A lone tyrosine, set among alanines and lysines on a helical surface, marked the site on small ribosomal subunit protein bS20 from Acaryochloris marina against which this nanobody was modelled. Every structure described here, and every gain, loss or lack of change, was estimated by computation rather than measured.

Target sequence: MANIKSAKKRILIAERNRLQNKAYKSAIKTFTKRFQAAVDDYKSNPSDDQLAAIQNEMSVTYSKIDKAVKVGVFHRNTGARKKAGLARILKAAT

Starting nanobody: QVQLVESGGGLVQAGGSLRLSCAASGSLSSDAIIGWYRQAPGKQRELVAAILLRGPAVYADSVKGRFTLSRDNAKNTVYLQMNSLKPEDTAVYYCNVMDEPEYWGQGTQVTVSS

In silico complex, binder last:
């Protein structure tokens, strides 16, 4: 009987974790798209203002990835891989 | 520091609607992830919806289609529109900044009578 109550609690905790994971993953997807759009704008019309915008979007996206790793949404290796992907996109465009 | 103030709670009949507001005082990043949590008596606090900068909102299955998040960046405010309310929606509703540093409001009571 105690195991049934514990199993119900684990199901509720998993459901809450699933939504929190979805919130962070959705945020990272959105900011990655903003970063890519900023890079595309720079490639079409280079300027110091556009380069600063790219760097700002990259910094914000890195922060969201780091928070997601801290709260357990991603393993640290997954976080590192996502950040390396952003860095490759920037390097290829500049 | 940031202070979050919830408002718009109250007593409403089942099937009714309420709009909650979360107003931030101080420097709130336009890139912040804002979550709405609720806690019913004797229950653990649960995330029901979260919103990103002009991005898509995410919703718990229990509120999807009934609750809608929106954000007014000029007023530094996030809104939770709650339609087709049910007695099981009765809870204290909290807004929260899900980033670092994390901030919580004091909560607003929503009571749905049958």
């Amino acid at each position: 009987m105690a195991n049934i109550k514990s199993a119900k609690k684990r199901i509720l905790i998993a459901e809450r974790n699933r939504l929190q994971n979805k919130a962070y993953k959705s945020a990272i997807k959105t900011f990655t798209k903003r970063f890519q759009a900023a890079v595309d704008d720079y490639k079409s019309n280079p300027s110091d203002d556009q380069l600063a915008a790219i760097q700002n979007e990259m910094s914000v996206t890195y922060s969201k990835i780091d928070k997601a790793v801290k709260v357990g949404v991603f393993h640290r290796n997954t976080g590192a891989r996502k950040k390396a992907g952003l860095a490759r996109i920037l390097k290829a465009a500049t | 520091q940031v202070q979050l103030v919830e408002s718009g709670g109250g007593l409403v009949q089942a099937g009714g609607s309420l709009r909650l507001s979360c107003a931030a005082s101080g420097s709130l990043s336009s890139d912040a992830i804002i979550g709405w949590y609720r806690q019913a008596p004797g229950k653990q606090r649960e995330l029901v919806a979260a919103i990103l900068l002009r991005g898509p909102a995410v919703y718990a299955d229990s509120v999807k289609g009934r609750f809608t998040l929106s954000r007014d960046n000029a007023k530094n405010t996030v809104y939770l529109q709650m339609n087709s309310l049910k007695p099981e929606d009765t809870a204290v509703y909290y807004c929260n900044v899900m980033d670092e540093p994390e901030y919580w409001g004091q909560g607003t009571q929503v009571t749905v009578s049958s």

Numbering is sequential along each chain, with no antibody scheme. At the start, that tyrosine, target Tyr24, lay against binder Ile33 and Met98, while binder Asp31, Asp99 and Glu100 paired with target Arg34, Lys64 and Lys67, respectively. Each mutant was made from the parent, the best design up to that point.

The edit p.Asp99Glu lengthened a CDR3 side chain that formed a salt bridge with target Lys64. The mutant was a poorer predicted binder. It could not be placed reliably on the target, and since the charge was preserved, the reach of the carboxylate probably mattered.

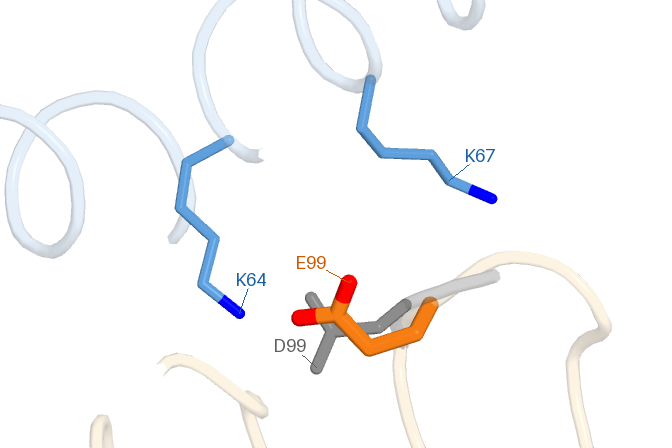
Binder p.Asp99Glu near target Lys64 and Lys67, with the old side chain gray, the new one orange and target residues blue. These views use one predicted model apiece and draw its polar contacts as dashes; the discussion ignores those that don't recur across predictions.

Next door, p.Glu100Ser removed the acid paired with target Lys67. The modelled interaction got weaker, and no dependable pose emerged. A small polar serine may have offered nothing in exchange for the salt bridge.

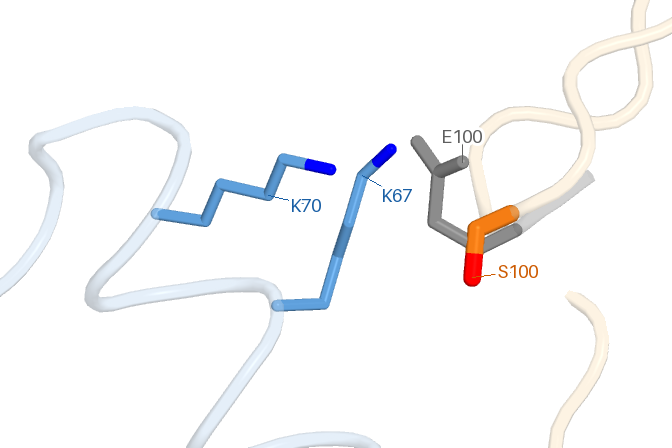
Binder p.Glu100Ser with target Lys67 and Lys70.

In CDR2, p.Ala50Met enlarged a residue that only grazed target Ala23. This gave a poorer predicted binder with an uncertain placement, perhaps because methionine lacked room against the helix.

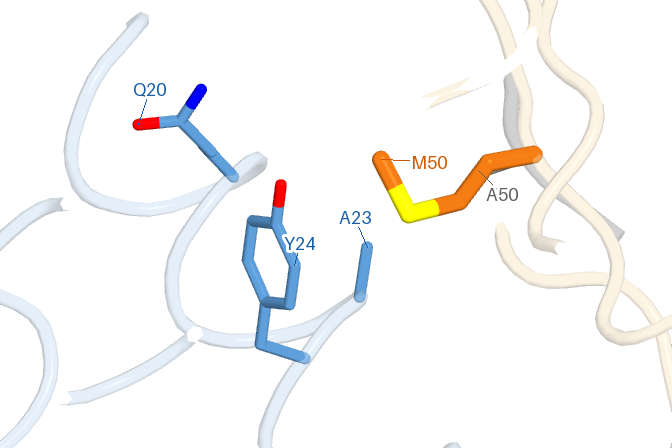
Binder p.Ala50Met beside target Gln20, Ala23 and Tyr24.

The edit p.Glu102Gln neutralized a CDR3 residue with no persistent target contact. The modelled interaction got stronger, and this mutant became the parent. Gln102 had no steady partner either, while binder Met98 gained packing against target Gln20 and lost its backbone hydrogen bond to Tyr24. These contacts did not readily explain the gain.

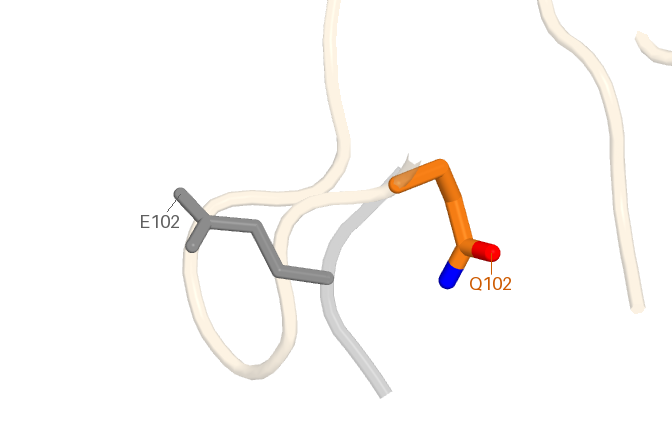
Binder p.Glu102Gln, with no target residue near enough to draw.

With p.Asp99Tyr, an aromatic ring replaced an aspartate that now bridged both target Lys64 and Lys67 and rested against Tyr24. The result was a far poorer predicted binder with no trustworthy pose. Lost charge and added bulk beside the two lysines were both plausible causes.

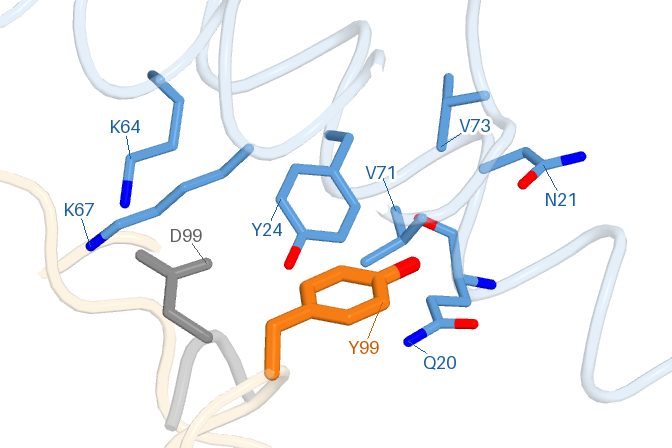
Binder p.Asp99Tyr among target residues including Tyr24, Lys64 and Lys67.

The CDR2 edit p.Leu52Ala trimmed a leucine lying against target Ala27, Thr30 and Phe31. The mutant was a better predicted binder and became the parent. Ala52 merely brushed target Ala27, but binder Asp31 gained a hydrogen bond to target Ser63 and a salt bridge to Lys67, while losing contact with Val60. Binder Ile33 also picked up packing on target Lys64. The smaller residue may have let CDR1 settle more favorably.

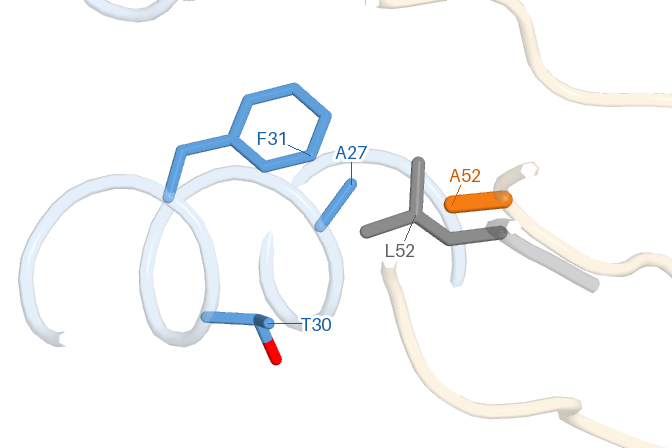
Binder p.Leu52Ala facing target Ala27, Thr30 and Phe31.

In CDR3, p.Met98Tyr replaced a flexible side chain nestled against target Gln20, Ala23 and Tyr24. The modelled interaction got much weaker. No reliable arrangement was found, suggesting that a rigid ring fitted this spot badly.

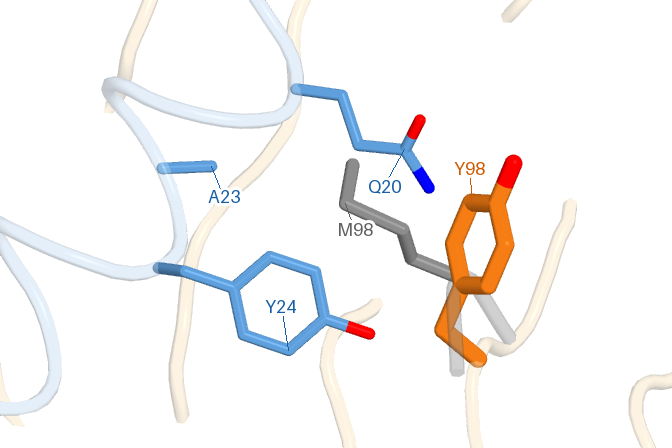
Binder p.Met98Tyr with target Gln20, Ala23 and Tyr24.

One mutant combined p.Ile33Val in CDR1 with p.Ala52Gly and p.Tyr59Asp in CDR2. Ile33 had packed against target Ala23, Tyr24 and Lys64, whereas Ala52 and Tyr59 had lightly touched target Ala27 and Leu19, respectively. It was a far poorer predicted binder, and its position was unresolved. Reduced nonpolar surface or a looser CDR2 could have contributed, but no single edit could be blamed.

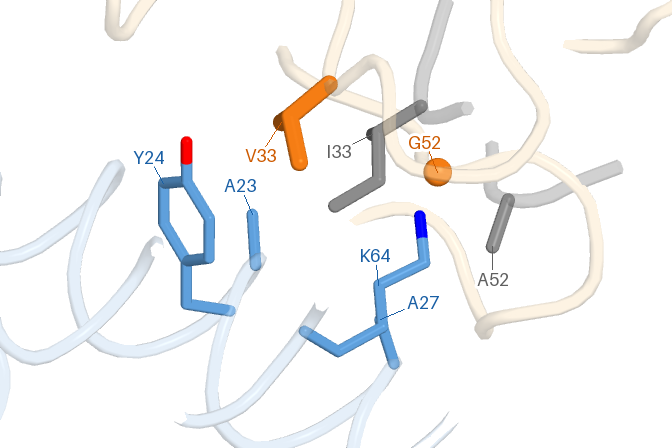
Binder p.Ile33Val and p.Ala52Gly with target Ala23, Tyr24, Ala27 and Lys64.

The edit p.Asp99Ile put a branched hydrocarbon in place of the CDR3 acid that met target Tyr24, Lys64 and Lys67. The modelled interaction weakened sharply, leaving no credible pose. Isoleucine presumably left the lysines short of a countercharge, as tyrosine would have.

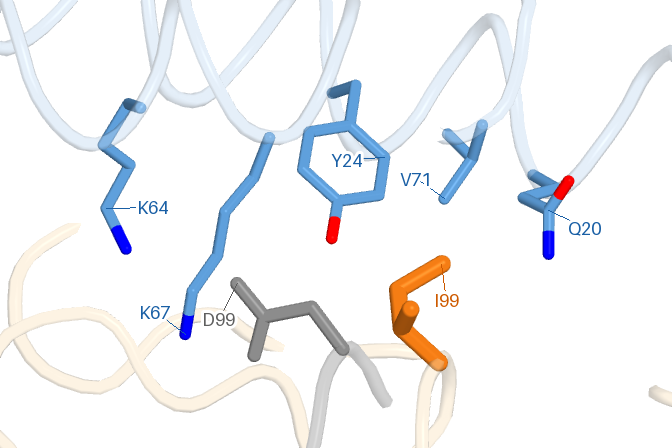
Binder p.Asp99Ile amid target residues including Tyr24, Lys64 and Lys67.

Three CDR2 edits came together in p.Arg54Asp, p.Gly55Arg and p.Val58Met. Arg54 had paired with target Glu57 near the like charge of Arg34, Gly55 had skimmed target Thr30, and Val58 had rested on target Leu19, Lys22 and Ala23. The combination made a much poorer predicted binder that could not be positioned with confidence. Charge reversal, loss of glycine's flexibility and crowding at position 58 were possible causes that could not be separated.

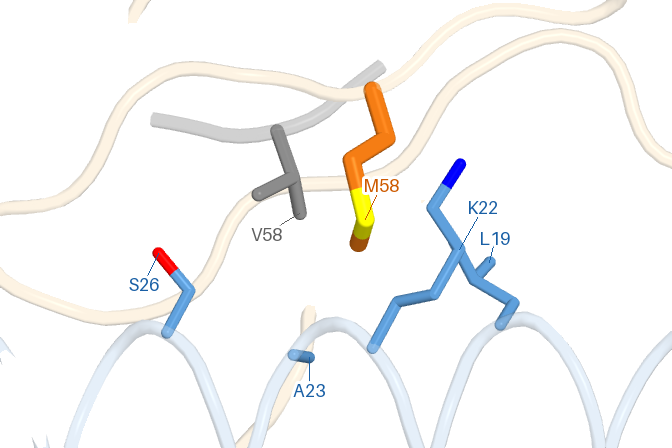
Binder p.Val58Met against target Leu19, Lys22, Ala23 and Ser26.

Also in CDR2, p.Pro56Leu replaced a proline that leaned on target Thr30. The modelled interaction got weaker. Leucine made only glancing contact with target Ser26, so the compact ring may have fitted better or helped shape the loop.

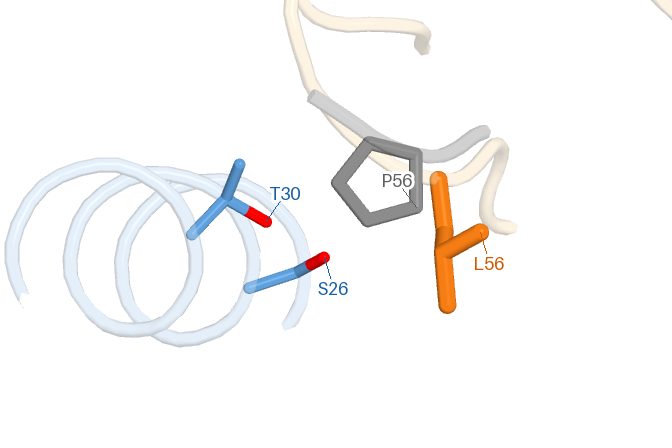
Binder p.Pro56Leu near target Ser26 and Thr30.

Another mutant joined p.Ser29Glu in CDR1 to p.Met98Leu and p.Glu100Pro in CDR3. In the parent, Ser29 had no steady partner, Met98 lay against target Gln20, Ala23 and Tyr24, and Glu100 by now scarcely reached target Lys67. This was a better predicted binder, and all three edits were carried forward.

Glu29 formed a salt bridge with target Lys67, Leu98 met target Tyr24 through packing and a backbone hydrogen bond, and Pro100 lay on target Val71. Binder Asp99 also gained a hydrogen bond to Tyr24. In effect, an acid had moved to CDR1 and position 100 had found a nonpolar partner, a plausible benefit that could be credited only to the set.

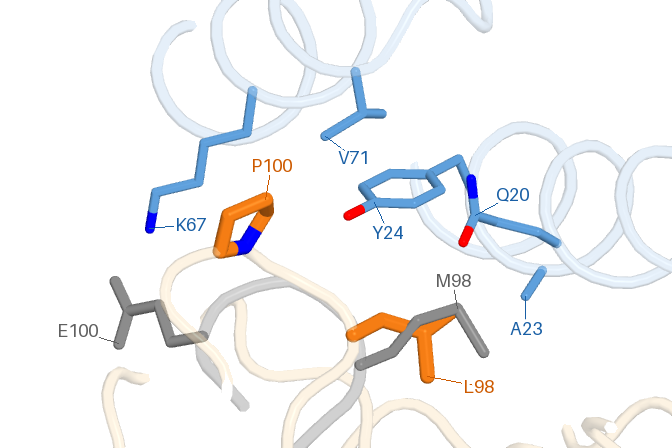
Binder p.Met98Leu and p.Glu100Pro with target Gln20, Ala23, Tyr24, Lys67 and Val71.

The CDR1 edit p.Asp31Ile removed an aspartate that bridged target Lys64 and Lys67, hydrogen bonded to Ser63 and touched Phe31. A far poorer predicted binder resulted, with no settled pose. Isoleucine might have suited the phenylalanine, but the polar network it could not make probably counted for more.

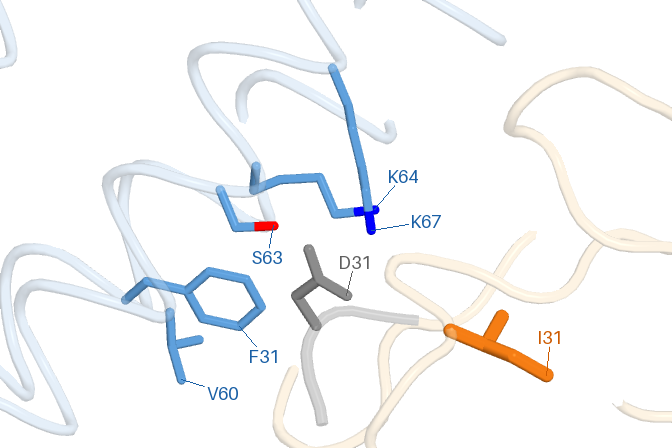
Binder p.Asp31Ile with target Phe31, Val60, Ser63, Lys64 and Lys67.

The edit p.Asp99Glu recurred in the current parent, where the aspartate hydrogen bonded to target Tyr24 and paired with Lys64 and Lys67. The modelled interaction got much weaker. Glutamate kept all these contacts, but binder Leu98 lost its backbone hydrogen bond to target Tyr24, and binder Pro100 came off target Val71. Accommodating the extra methylene apparently displaced the neighbors on both sides.

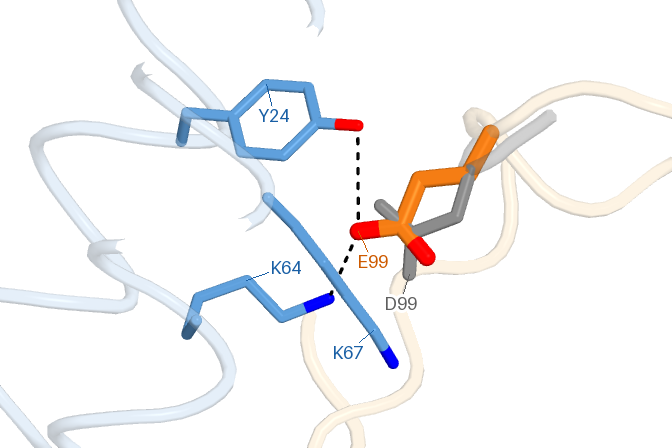
Binder p.Asp99Glu beside target Tyr24, Lys64 and Lys67.

The edits p.Ile33Leu, p.Leu98Val and p.Pro100Ser changed three nonpolar contacts at once. Ile33 had touched target Ala23, Tyr24, Ala27 and Lys64, Leu98 had held target Tyr24, and Pro100 had covered target Val71. The mutant was a far poorer predicted binder. Leu33 retained only Ala23, Val98 shifted to target Gln20, and Ser100 had no lasting contact. Binder Asp31 traded its bonds to target Ser63 and Lys67 for packing on Val60, and binder Asp99 lost its hydrogen bond to Tyr24. A looser hold around the tyrosine seemed a likely cause, though each edit's share was unknown.

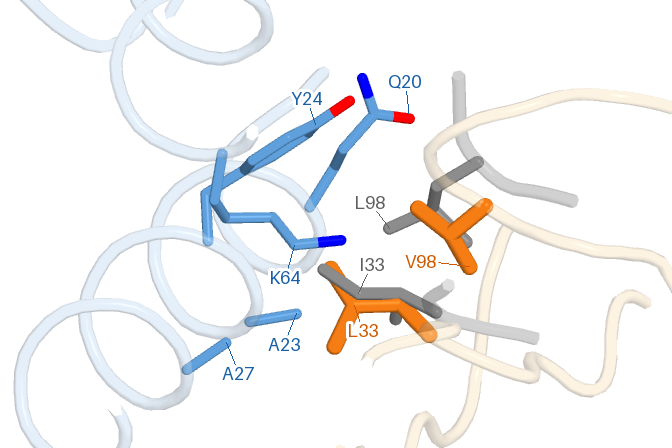
Binder p.Ile33Leu and p.Leu98Val with target Gln20, Ala23, Tyr24, Ala27 and Lys64.

With p.Pro56Tyr, a large aromatic replaced the CDR2 proline, which in this parent just brushed target Ser26 and Thr30. The modelled interaction weakened. Tyrosine only grazed Ser26, although binder Ala52 gained packing on target Ala27. As with leucine, added bulk found little to contact and may have cost the loop its preferred shape.

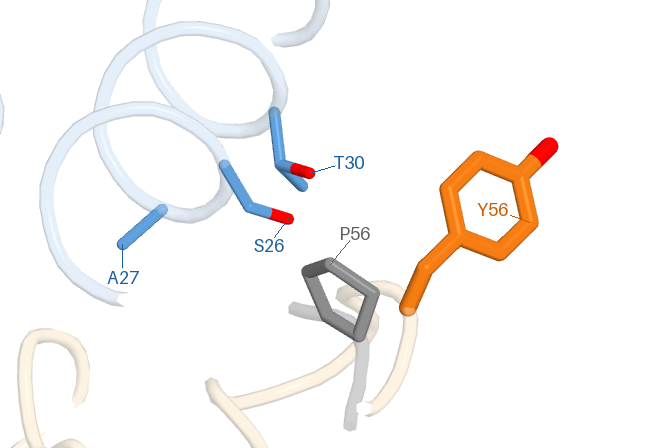
Binder p.Pro56Tyr near target Ser26, Ala27 and Thr30.

The CDR2 edit p.Arg54Pro removed an arginine that paired with target Glu57 and lay against Arg34 despite their shared charge. This produced a much poorer predicted binder. Proline scarcely reached target Thr30, and binder Leu98 lost its backbone hydrogen bond to target Tyr24. The missing salt bridge, a constrained backbone or both could have been responsible.

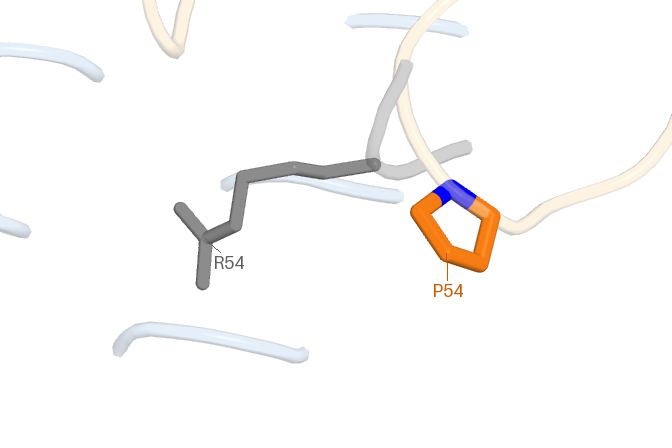
Binder p.Arg54Pro, with no target residue close enough to show.

The best design overall carried p.Ser29Glu, p.Leu52Ala, p.Met98Leu, p.Glu100Pro and p.Glu102Gln. It was a far better predicted binder than the starting nanobody, and its interface was modelled with confidence.

Final nanobody: QVQLVESGGGLVQAGGSLRLSCAASGSLESDAIIGWYRQAPGKQRELVAAIALRGPAVYADSVKGRFTLSRDNAKNTVYLQMNSLKPEDTAVYYCNVLDPPQYWGQGTQVTVSS

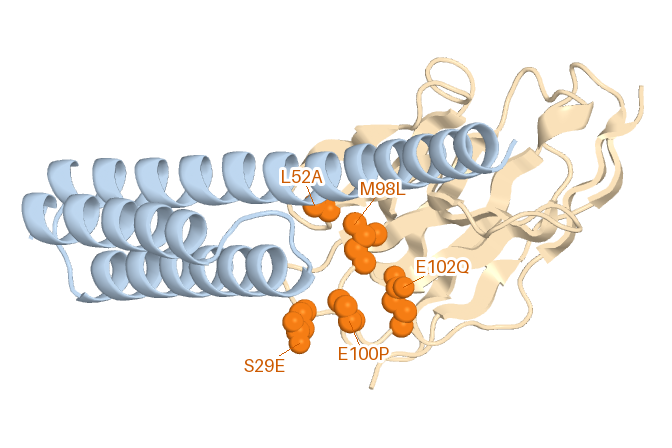
The whole final complex, with the target pale blue, the binder pale orange and side chains that differ from the start as orange spheres.

The predictions favored a binder that met target Lys64 and Lys67 with acids and surrounded target Tyr24 with aliphatic side chains. Binder Asp31 and Asp99 carried the charged contacts, joined by Glu29, and at position 99 even glutamate appeared too long. Binder Ile33 and Leu98 packed on the tyrosine and Pro100 reached target Val71, although the evidence for these residues and for Glu29 came from combined edits. In CDR2, the models preferred small alanines at 50 and 52, proline at 56, and arginine at 54 opposite target Glu57. Neutral glutamine was preferred to glutamate at 102. Binder Leu47 and Val58 covered target Leu19, and binder Gln44 and Asp61 met target Arg16 and Arg18, but none of these was tested alone. The predictions argued against replacing either central aspartate, placing bulky residues at 50, 52 or 56, or using tyrosine at 98, serine at 100 or proline at 54.